Designing a minibinder against a DAC domain-containing protein

The target was a DAC domain-containing protein from Candidatus Bipolaricaulota, and the sequence used may represent one domain of it. The site considered here was a surface of helices and neighbouring loops, with a mixture of charged and nonpolar side chains.

Target sequence: MGGKKDPRLEFLRRTAPGTPLREAVDRIVQFGRGGLIVVADRSAASPIIAAGFELNAPFTPQAIVELSKMDRAVVVDEDLKTILYANAHLIPSPAIPSQETGTRHRVAEQVAREIERLVIAISEDSRQVTLFHGDWRYELQDIQTLLARVSQALQILDRYRRELRELLTELAQLEFERRVFPSHVAAVLQRVLYMMELERDVERTLVELGVHRELPERHLTALMRGVREEMELLVRDFKSDPRPAEEIVDDLLALSAEDALRPDVVLRPLGITTDQEVEEPIPSRGYRLLSKVPRLPISVIERLIEEIGTVDKVYRASRRQLDRVKGIAEARARAIEFGLGRFKNGYTGTMDGF

The starting binder, a minibinder of 79 residues: SEQQRVIEEFRRMTEEAIKNAPEEFREELRNLANFQIDPLEYFKNGGKDGKPLTVEELRKLAAELYEDFKEEIEELKAR

Here is the predicted structure of the unmutated complex.
């Protein structure tokens, strides 16, 4: 949604398991009654109330449940500290269109459109809880359905992570052979972008899970560990555009899901073109692979790349050539040779890394 | 061979150091020790140039790797 904070996530957060609003809603459902809750300040709510009791009572889930037994609506202040009205007869403009078939839900939709505030409707018959705000309508889903959706998404992410590892292993071998083509770079970047899109989808569902999010959230964090860092390293390795890698990464993250499907669009922020009759290989600087060498500081990696240029040349460099780089002595030179050599030979890293 | 004995001594020394480390870190340290044996084997066998390190050169490399191993133990304890 347009780069502004999406208020829909905040409404989902306020009604997630473990919140005072959710406790009130769940208790109303348990009693087998319908309900209508409006979350609005007094100035927004008073024009659409024709009758009822004006209050200044502390908000508690217990109070909401008891007041909801009086029929009509309960109105709670935006800060969720004060109950403003009970037994409120809501009179939204009848000219406001509604797609709802039941009277309670029709009024809820009309009020939400008129005053642009959160309205919660609870069906007596179906026990369904529906959120309304402006033109937005959302039926709260049961927790087991949400857990199943997250579990399915995490399984897909696990497969994507394994595929990313395979692509990176192949890429590393091609880097030493100077056989990396634009298509190889695009494939790896696309897999990262697909993973990050799915991560965002999972994160939105985790909001709805409320207190039940802990275990799936840990799993998501584990599956996404290192993924963003690998993308930045790939950009550093292959960019021809002079902009800082961070700006290029920002452009990549701003791509739509549709644009991410197109290799040429994904490569463009890096300054890589694909319109030639014969693709030419792209040399790799080596930031990614050198970052995997233990105890090799980034400042030394920067100097290696400045002095020698590309990872394949760093691997072939003599001990004397490496000694000319400030910060490299015998132990580091051997660590670089061994570390790069194993990636050249297909090393895949540990299960927890790339 | 004498080079193989250097590697066996490194393994013995790291195993003893792991035994004396806090139990919560032992699996991570065991993984590190195994990771450090691979470069010793690699250079024993000649590395990229096919010129094996002498026993003295390999012993020096093993000593440096062992110091790195001890530093990692101290860094883990400080967390």
């Amino acid at each position: 949604m347009g780069g502004k904070k999406d208020p829909r996530l905040e409404f989902l957060r306020r009604t997630a398991p473990g919140t005072p609003l959710r406790e009130a809603v769940d208790r109303i459902v348990q009693f087998g009654r319908g309900g209508l809750i409006v979350v609005a300040d007094r100035s927004a709510a008073s024009p659409i109330i024709a009758a009822g009791f004006e209050l200044n009572a502390p908000f508690t889930p217990q109070a909401i449940v008891e007041l909801s037994k009086m029929d009509r609506a309960v109105v709670v202040d935006e800060d969720l500290k004060t109950i403003l009205y009970a037994n409120a007869h809501l009179i939204p403009s009848p000219a406001i269109p509604s797609q709802e078939t039941g009277t309670r839900h029709r009024v809820a939709e009309q009020v939400a459109r008129e005053i642009e505030r959160l309205v919660i409707a609870i069906s007596e018959d179906s026990r369904q809880v529906t959120l309304f705000h402006g033109d937005w309508r959302y039926e709260l889903q049961d927790i087991q359905t949400l857990l199943a959706r997250v579990s399915q998404a995490l399984q897909i992410l696990d497969r994507y992570r394994r595929e990313l590892r395979e692509l990176l292993t192949e890429l590393a071998q091609l880097e030493f052979e100077r056989r990396v083509f634009p298509s190889h770079v695009a494939a790896v970047l696309q897999r990262v972008l697909y993973m990050m899109e799915l991560e965002r989808d999972v994160e939105r569902t985790l909001v709805e899970l409320g207190v039940h999010r802990e275990l799936p959230e840990r799993h998501l964090t584990a599956l996404m560990r290192g993924v963003r860092e690998e993308m930045e390293l790939l950009v550093r390795d292959f960019k021809s555009d002079p902009r800082p890698a961070e700006e290029i990464v920002d452009d990549l993250l701003a791509l739509s899901a549709e644009d991410a499907l197109r290799p040429d669009v994904v490569l463009r922020p890096l300054g890589i073109t694909t319109d030639q009759e014969v693709e030419e290989p792209i040399p790799s600087r080596g930031y990614r692979l050198l970052s995997k060498v233990p105890r090799l500081p980034i400042s030394v990696i920067e100097r290696l790349i400045e002095e020698i240029g590309t990872v394949d040349k760093v691997y072939r460099a003599s001990r004397r050539q490496l000694d000319r780089v400030k910060g490299i002595a015998e132990a580091r030179a051997r660590a670089i040779e061994f570390g790069l050599g194993r990636f050249k030979n297909g090393y895949t890293g540990t299960m927890d890394g790339f | 061979s004498e080079q193989q004995r250097v590697i066996e001594e490194f393994r013995r020394m790291t195993e003893e150091a792991i035994k004396n480390a806090p139990e919560e870190f032992r699996e991570e340290l065991r993984n590190l020790a195994n990771f450090q044996i691979d470069p010793l084997e690699y250079f024993k066998n000649g590395g990229k140039d096919g010129k094996p390190l002498t026993v003295e050169e390999l012993r020096k490399l093993a000593a440096e790797l062992y110091e790195d191993f001890k530093e990692e133990i101290e860094e883990l304890k400080a967390r």

All structures and effects described here were predicted by computer and judged at the binding interface, with nothing measured experimentally. Each design was made by swapping residues in the best binder so far, called the parent, and was compared with that parent. Swaps always refer to binder positions.

The first design carried Tyr42→His, in the binder's second helix, and according to the prediction it bound the target worse than the parent. Histidine offered a smaller, more polar ring than tyrosine. Neither binder could be placed reliably on the target, however, so no particular contact could be blamed.

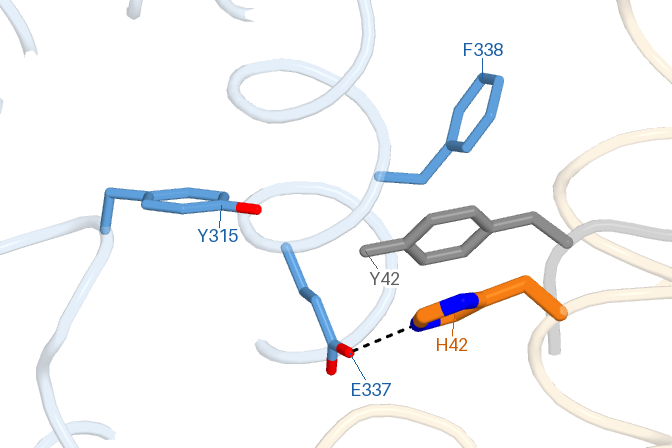
Tyr42→His near target Tyr315, Glu337 and Phe338, with the old side chain in gray, the new one in orange and target residues in blue. The close-ups each come from a single predicted structure, whose polar contacts are dashed; the discussion ignores those that don't recur across predictions.

Benchmarked against the parent, the Lys48→Tyr design ranked lower for predicted binding. The swap replaced a flexible, positively charged side chain in a binder loop with a neutral aromatic ring. The binding geometry was uncertain both before and after, which left the cause open.

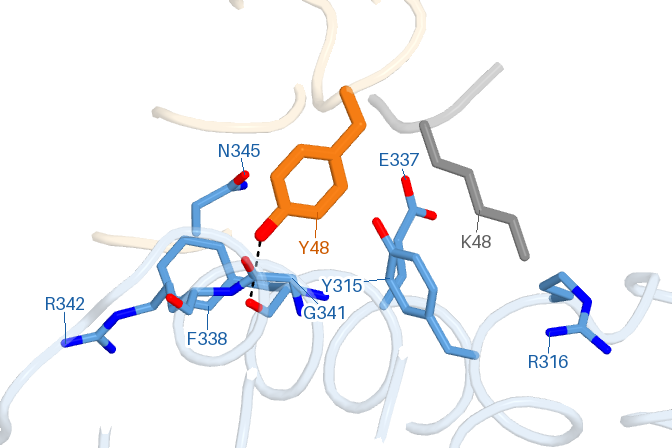
Lys48→Tyr with target Tyr315, Arg316, Glu337, Phe338 and neighbouring residues.

The model suggested that Phe43→Lys left affinity for the target lower than before. This put a charge in place of a hydrophobic ring on the second helix. Losing nonpolar surface may have mattered, but there was no dependable arrangement of the complex in which to check the idea.

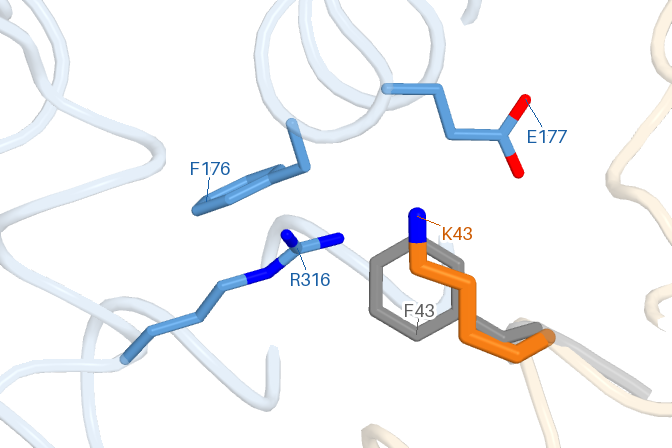
Phe43→Lys near target Phe176, Glu177 and Arg316, with the old binder superimposed on the new pose.

With Leu53→Gln, the modelled complex seemed more loosely bound. A hydrophobic loop residue became a polar one of similar size. Again the binder had no well-defined position from which to read contacts, and the starting sequence remained the parent.

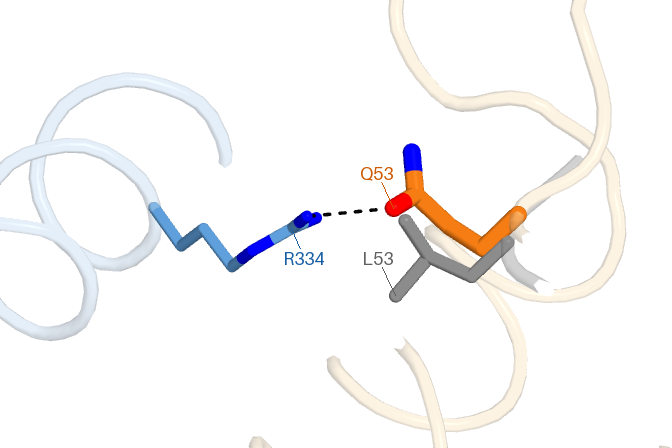
Leu53→Gln beside target Arg334.

The Asp68→Trp design, altered in the third helix, was predicted to bind better than the parent. The binder now took up a defined position, with the tryptophan lying against target Pro294 and Arg295. A broad indole ring can cover both a proline ring and the long side chain of an arginine, which plausibly helped to settle this particular binder. The design became the new parent.

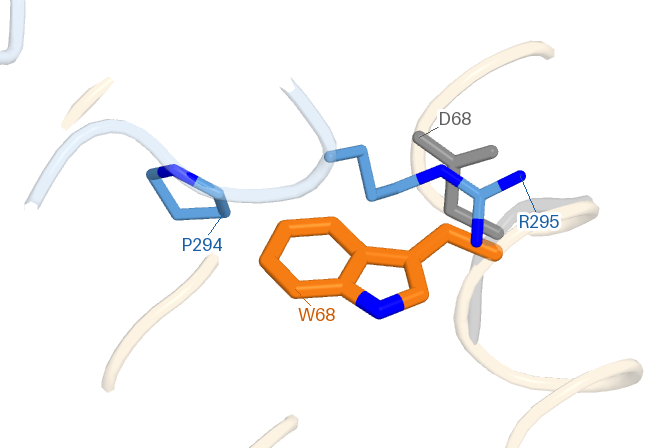
Asp68→Trp with target Pro294 and Arg295.

Set against that parent, Asp38→Val + Lys48→Thr + Glu71→Met ranked far lower for predicted binding. In the parent, binder Asp38 on the second helix rested against target Phe338, and binder Glu71 on the third formed a salt bridge with target Arg295. Binder Lys48 hydrogen-bonded to the backbone of target Tyr315 and Ala317, lay against Tyr315 and Glu337, and used its own backbone to hydrogen-bond with that glutamate.

The variant could no longer be positioned with confidence. Threonine lacks the reach of lysine and methionine cannot form a salt bridge, so lost polar contacts were a likely cause, although the three swaps could not be judged separately.

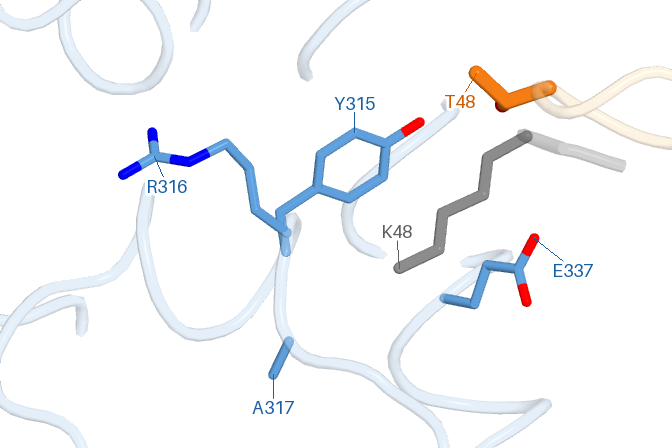
Lys48→Thr with target Tyr315, Arg316, Ala317 and Glu337, the variant overlaid on the parent's pose.

The model suggested that Glu72→Phe, in the third helix, lowered affinity. The glutamate had made no lasting contact with the target, yet the binder's placement became uncertain once it was replaced. The contacts did not explain this result, and the parent was kept.

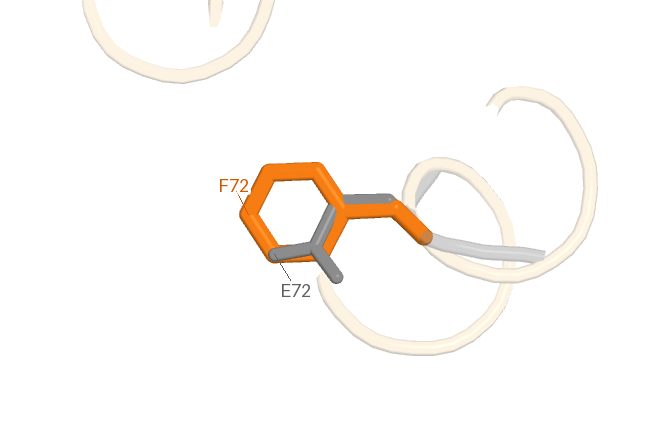
Glu72→Phe overlaid on the parent's pose, with no target residue near enough to be drawn.

With Tyr42→Ile + Phe43→Glu + Leu53→Asp, the predicted complex seemed far more loosely bound. Binder Tyr42 had hydrogen-bonded to target Glu337 and pressed against both that residue and Phe338. Binder Phe43 had covered target Arg334, Glu337 and Phe338, while binder Leu53 leaned on the same arginine. The variant had no reliable binding geometry. Removing two aromatic rings and adding negative charge near target Glu337 probably spoiled the fit, but no single swap could be held responsible.

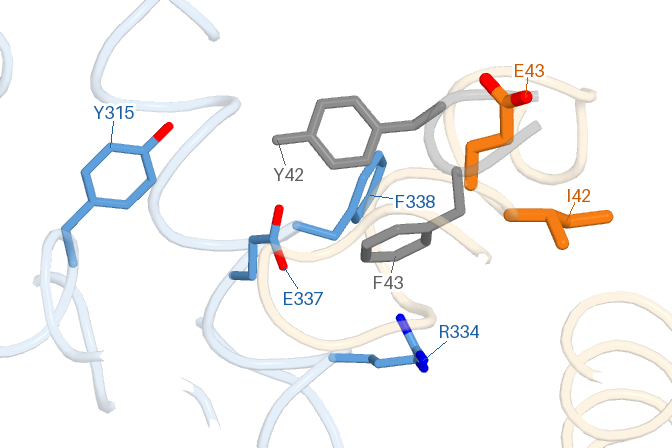
Phe43→Glu and Tyr42→Ile overlaid on the parent's pose, with target Tyr315, Arg334, Glu337 and Phe338.

According to the prediction, the Pro39→Leu design bound far better than the parent. The proline, in the second helix, had touched only target Phe338, whereas leucine reached Arg334 and Ala335 as well. A turn away, binder Phe35 gained contact with target Ala335, Phe338 and Gly339. In exchange, binder Phe43 lost touch with target Phe338, and binder Trp68 with target Pro294.

Leucine likely helped in two ways. It supplied a larger hydrophobic side chain, and it restored the backbone amide hydrogen that proline lacks, perhaps letting the helix sit more snugly against the target. The swap was carried forward alongside Trp68.

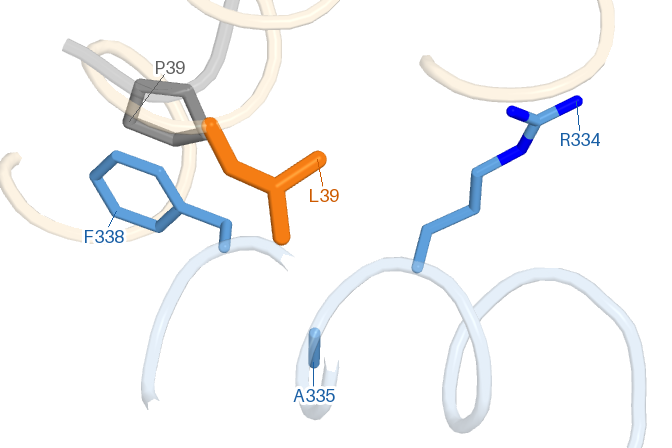
Pro39→Leu with target Arg334, Ala335 and Phe338.

Benchmarked against this new parent, Lys48→Arg ranked about equally for predicted binding. Arginine kept the hydrogen bond to the backbone of target Tyr315 and the contacts with target Glu337. It gave up the bond to the backbone of target Ala317 but lay against Tyr315. Either long, positive side chain apparently suited the loop, and the parent stayed as it was.

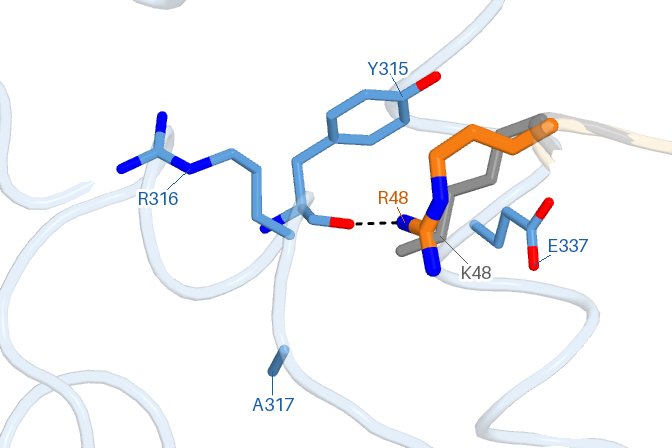
Lys48→Arg with target Tyr315, Arg316, Ala317 and Glu337.

The model suggested that Lys48→Arg + Glu64→Asp + Trp68→Asp left affinity higher than before. Binder Arg48 behaved as it had alone. On the third helix, binder Glu64 had touched target Ala331 and hydrogen-bonded to its backbone, but had also sat near the negative charge of target Glu330. The shorter Asp64 only grazed Ala331 and no longer crowded that charge. Binder Trp68 had spread over target Arg295, Ala331, Arg332 and Ala335, while Asp68 kept contact with Arg295 and formed a salt bridge to it.

Since Arg48 alone had made little difference, the gain probably involved reduced repulsion, the new salt bridge, or both. All three swaps were kept, returning position 68 to its starting residue. Tryptophan had helped an earlier parent but was dispensable in this setting.

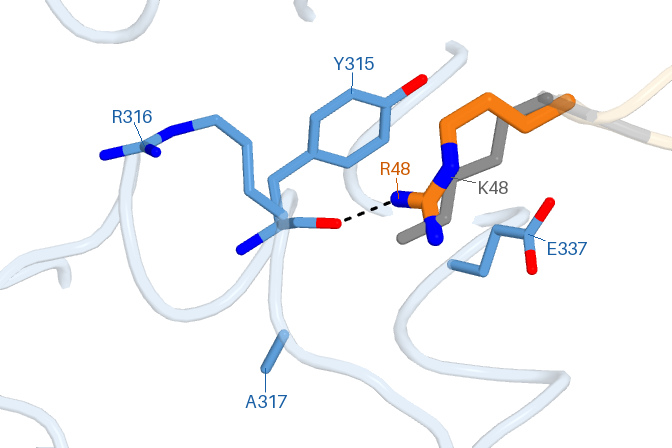
The Lys48→Arg swap of this design, with target Tyr315, Arg316, Ala317 and Glu337.

With Phe43→Trp, the modelled complex seemed about as tightly bound as before. Tryptophan preserved the packing against target Arg334 and Glu337 and added a hydrogen bond to the backbone of that arginine. Binder Arg48 also gained a salt bridge with target Glu337. These additions brought no clear benefit, suggesting that phenylalanine already supplied what mattered here, and it was retained.

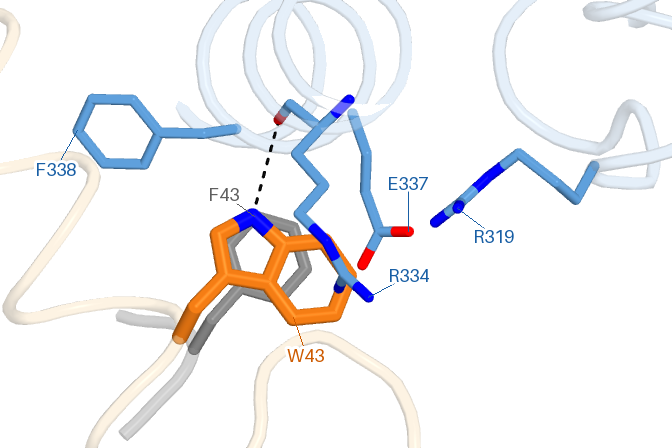
Phe43→Trp with target Arg319, Arg334, Glu337 and Phe338.

The Asp38→Glu design was predicted to bind much like the parent. The longer acid stayed against target Phe338 and reached target Arg342 to form a salt bridge. Pairing charges at a protein surface costs hydration and side-chain freedom, which may have cancelled the attraction. The swap was not adopted.

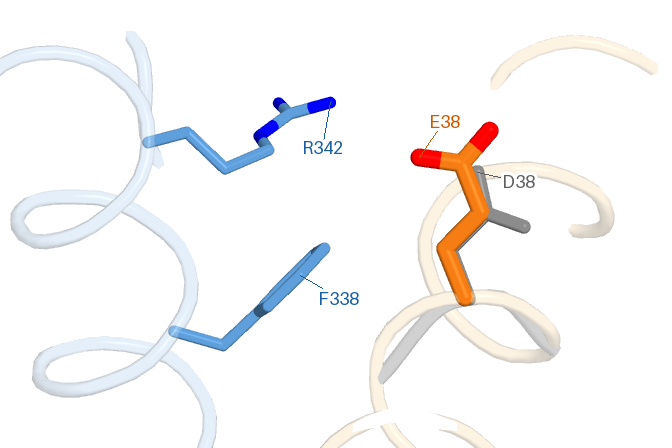
Asp38→Glu with target Phe338 and Arg342.

Compared with the parent, Leu53→Asp ranked about level for computed binding. Packing against target Arg334 gave way to a salt bridge with it, and binder Arg48 picked up a hydrogen bond to the backbone of target Ala317. Arginine has both a hydrocarbon stem and a charged tip, so either kind of partner could plausibly serve. The swap was not kept, but its tolerance here pointed toward positions 42 and 43 as the source of the earlier loss with Tyr42→Ile + Phe43→Glu + Leu53→Asp, though the parent had since changed.

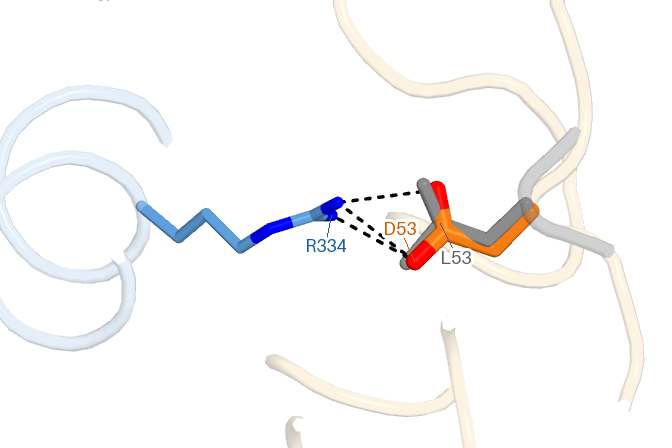
Leu53→Asp beside target Arg334.

The model suggested that Leu53→Met left affinity roughly where it was. Methionine rested against target Arg334 as leucine had, while binder Leu61 lost its contact with target Ala331. One hydrophobic side chain seemed able to stand in for the other, and the parent was unchanged.

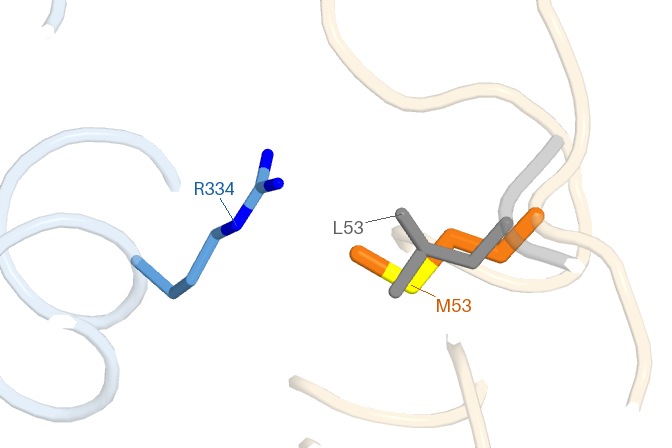
Leu53→Met beside target Arg334.

With Leu39→Phe + Tyr42→Leu + Glu71→Trp, the predicted complex seemed far more loosely bound. In the parent, binder Leu39 fitted against target Arg334, Ala335 and Phe338. Binder Tyr42 contacted target Glu337 and Phe338, hydrogen-bonding to the former, and binder Glu71 formed a salt bridge with target Arg295. The variant had no trustworthy placement. Phenylalanine may have been too bulky, leucine lacked the tyrosine hydroxyl, and tryptophan could not pair charges, but the share of each in the loss was unknown.

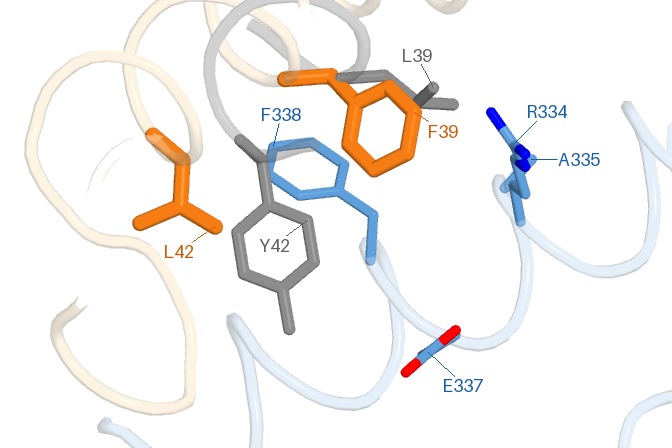
Leu39→Phe and Tyr42→Leu with target Arg334, Ala335, Glu337 and Phe338.

Glu72→Phe was tried again on the current parent, and according to the prediction it bound about equally well. By now binder Glu72 lay against target Arg295 and formed a salt bridge with it. Phenylalanine kept the packing without the charge pairing, perhaps tolerated because other acids on the third helix engaged the same arginine. The swap was not kept, but it showed that a change unfavorable in one parent could be neutral in another.

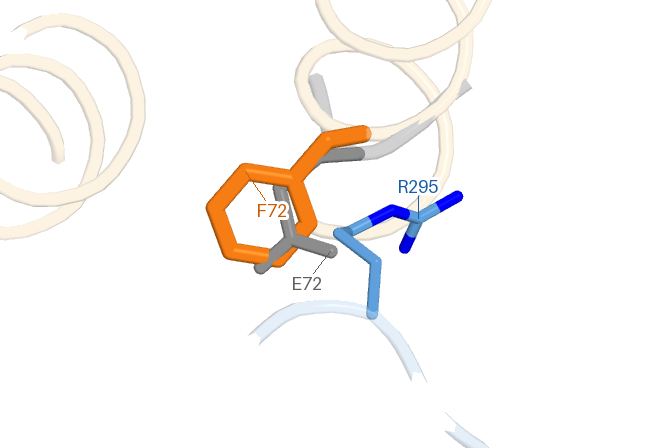
Glu72→Phe beside target Arg295.

The best design overall was the one produced by Lys48→Arg + Glu64→Asp + Trp68→Asp. It differed from the start by Pro39→Leu + Lys48→Arg + Glu64→Asp, had a confidently modelled interface, and was predicted to bind far better than the starting binder.

Final sequence: SEQQRVIEEFRRMTEEAIKNAPEEFREELRNLANFQIDLLEYFKNGGRDGKPLTVEELRKLAADLYEDFKEEIEELKAR

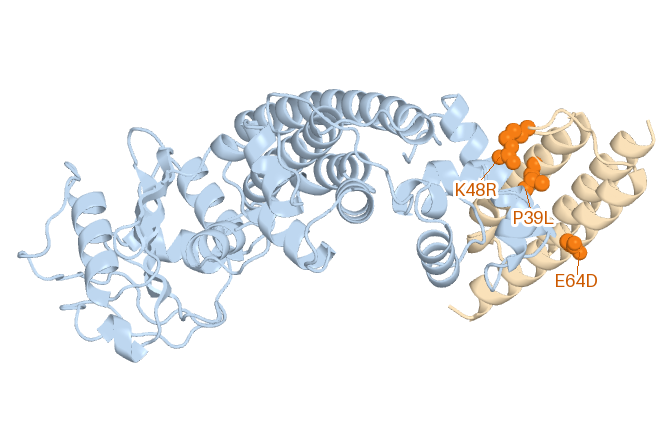
The whole final complex, with the target in pale blue, the binder in pale orange and the side chains that differ from the start as orange spheres.

The predictions favored, above all, a hydrophobic face on the binder's second helix, set against the target helix around Ala335 and Phe338. Leucine at binder position 39 gave the largest gain, with Phe35 beside it covering target Pro294, Ala335, Phe338, Gly339 and Arg342. That face was completed by tyrosine at 42, hydrogen-bonded to target Glu337, and an aromatic ring at 43, either phenylalanine or tryptophan.

Around this core, the predictions favored lysine or arginine at binder position 48 to reach the backbone of target Tyr315. Acids at binder positions 68, 71, 72 and 75 surrounded target Arg295, although the one at 72 was replaceable in the final setting. A short acid at 64 was part of the preferred combination, position 38 accepted either acid, and position 53 accepted leucine, methionine or aspartate against target Arg334. The predictions argued against proline at 39, and against combined swaps that stripped the rings from 42 and 43, or that removed the charge at 71 while shortening 48 or reshaping 39 and 42. Extra hydrogen bonds and salt bridges around the established core did not by themselves improve predicted binding.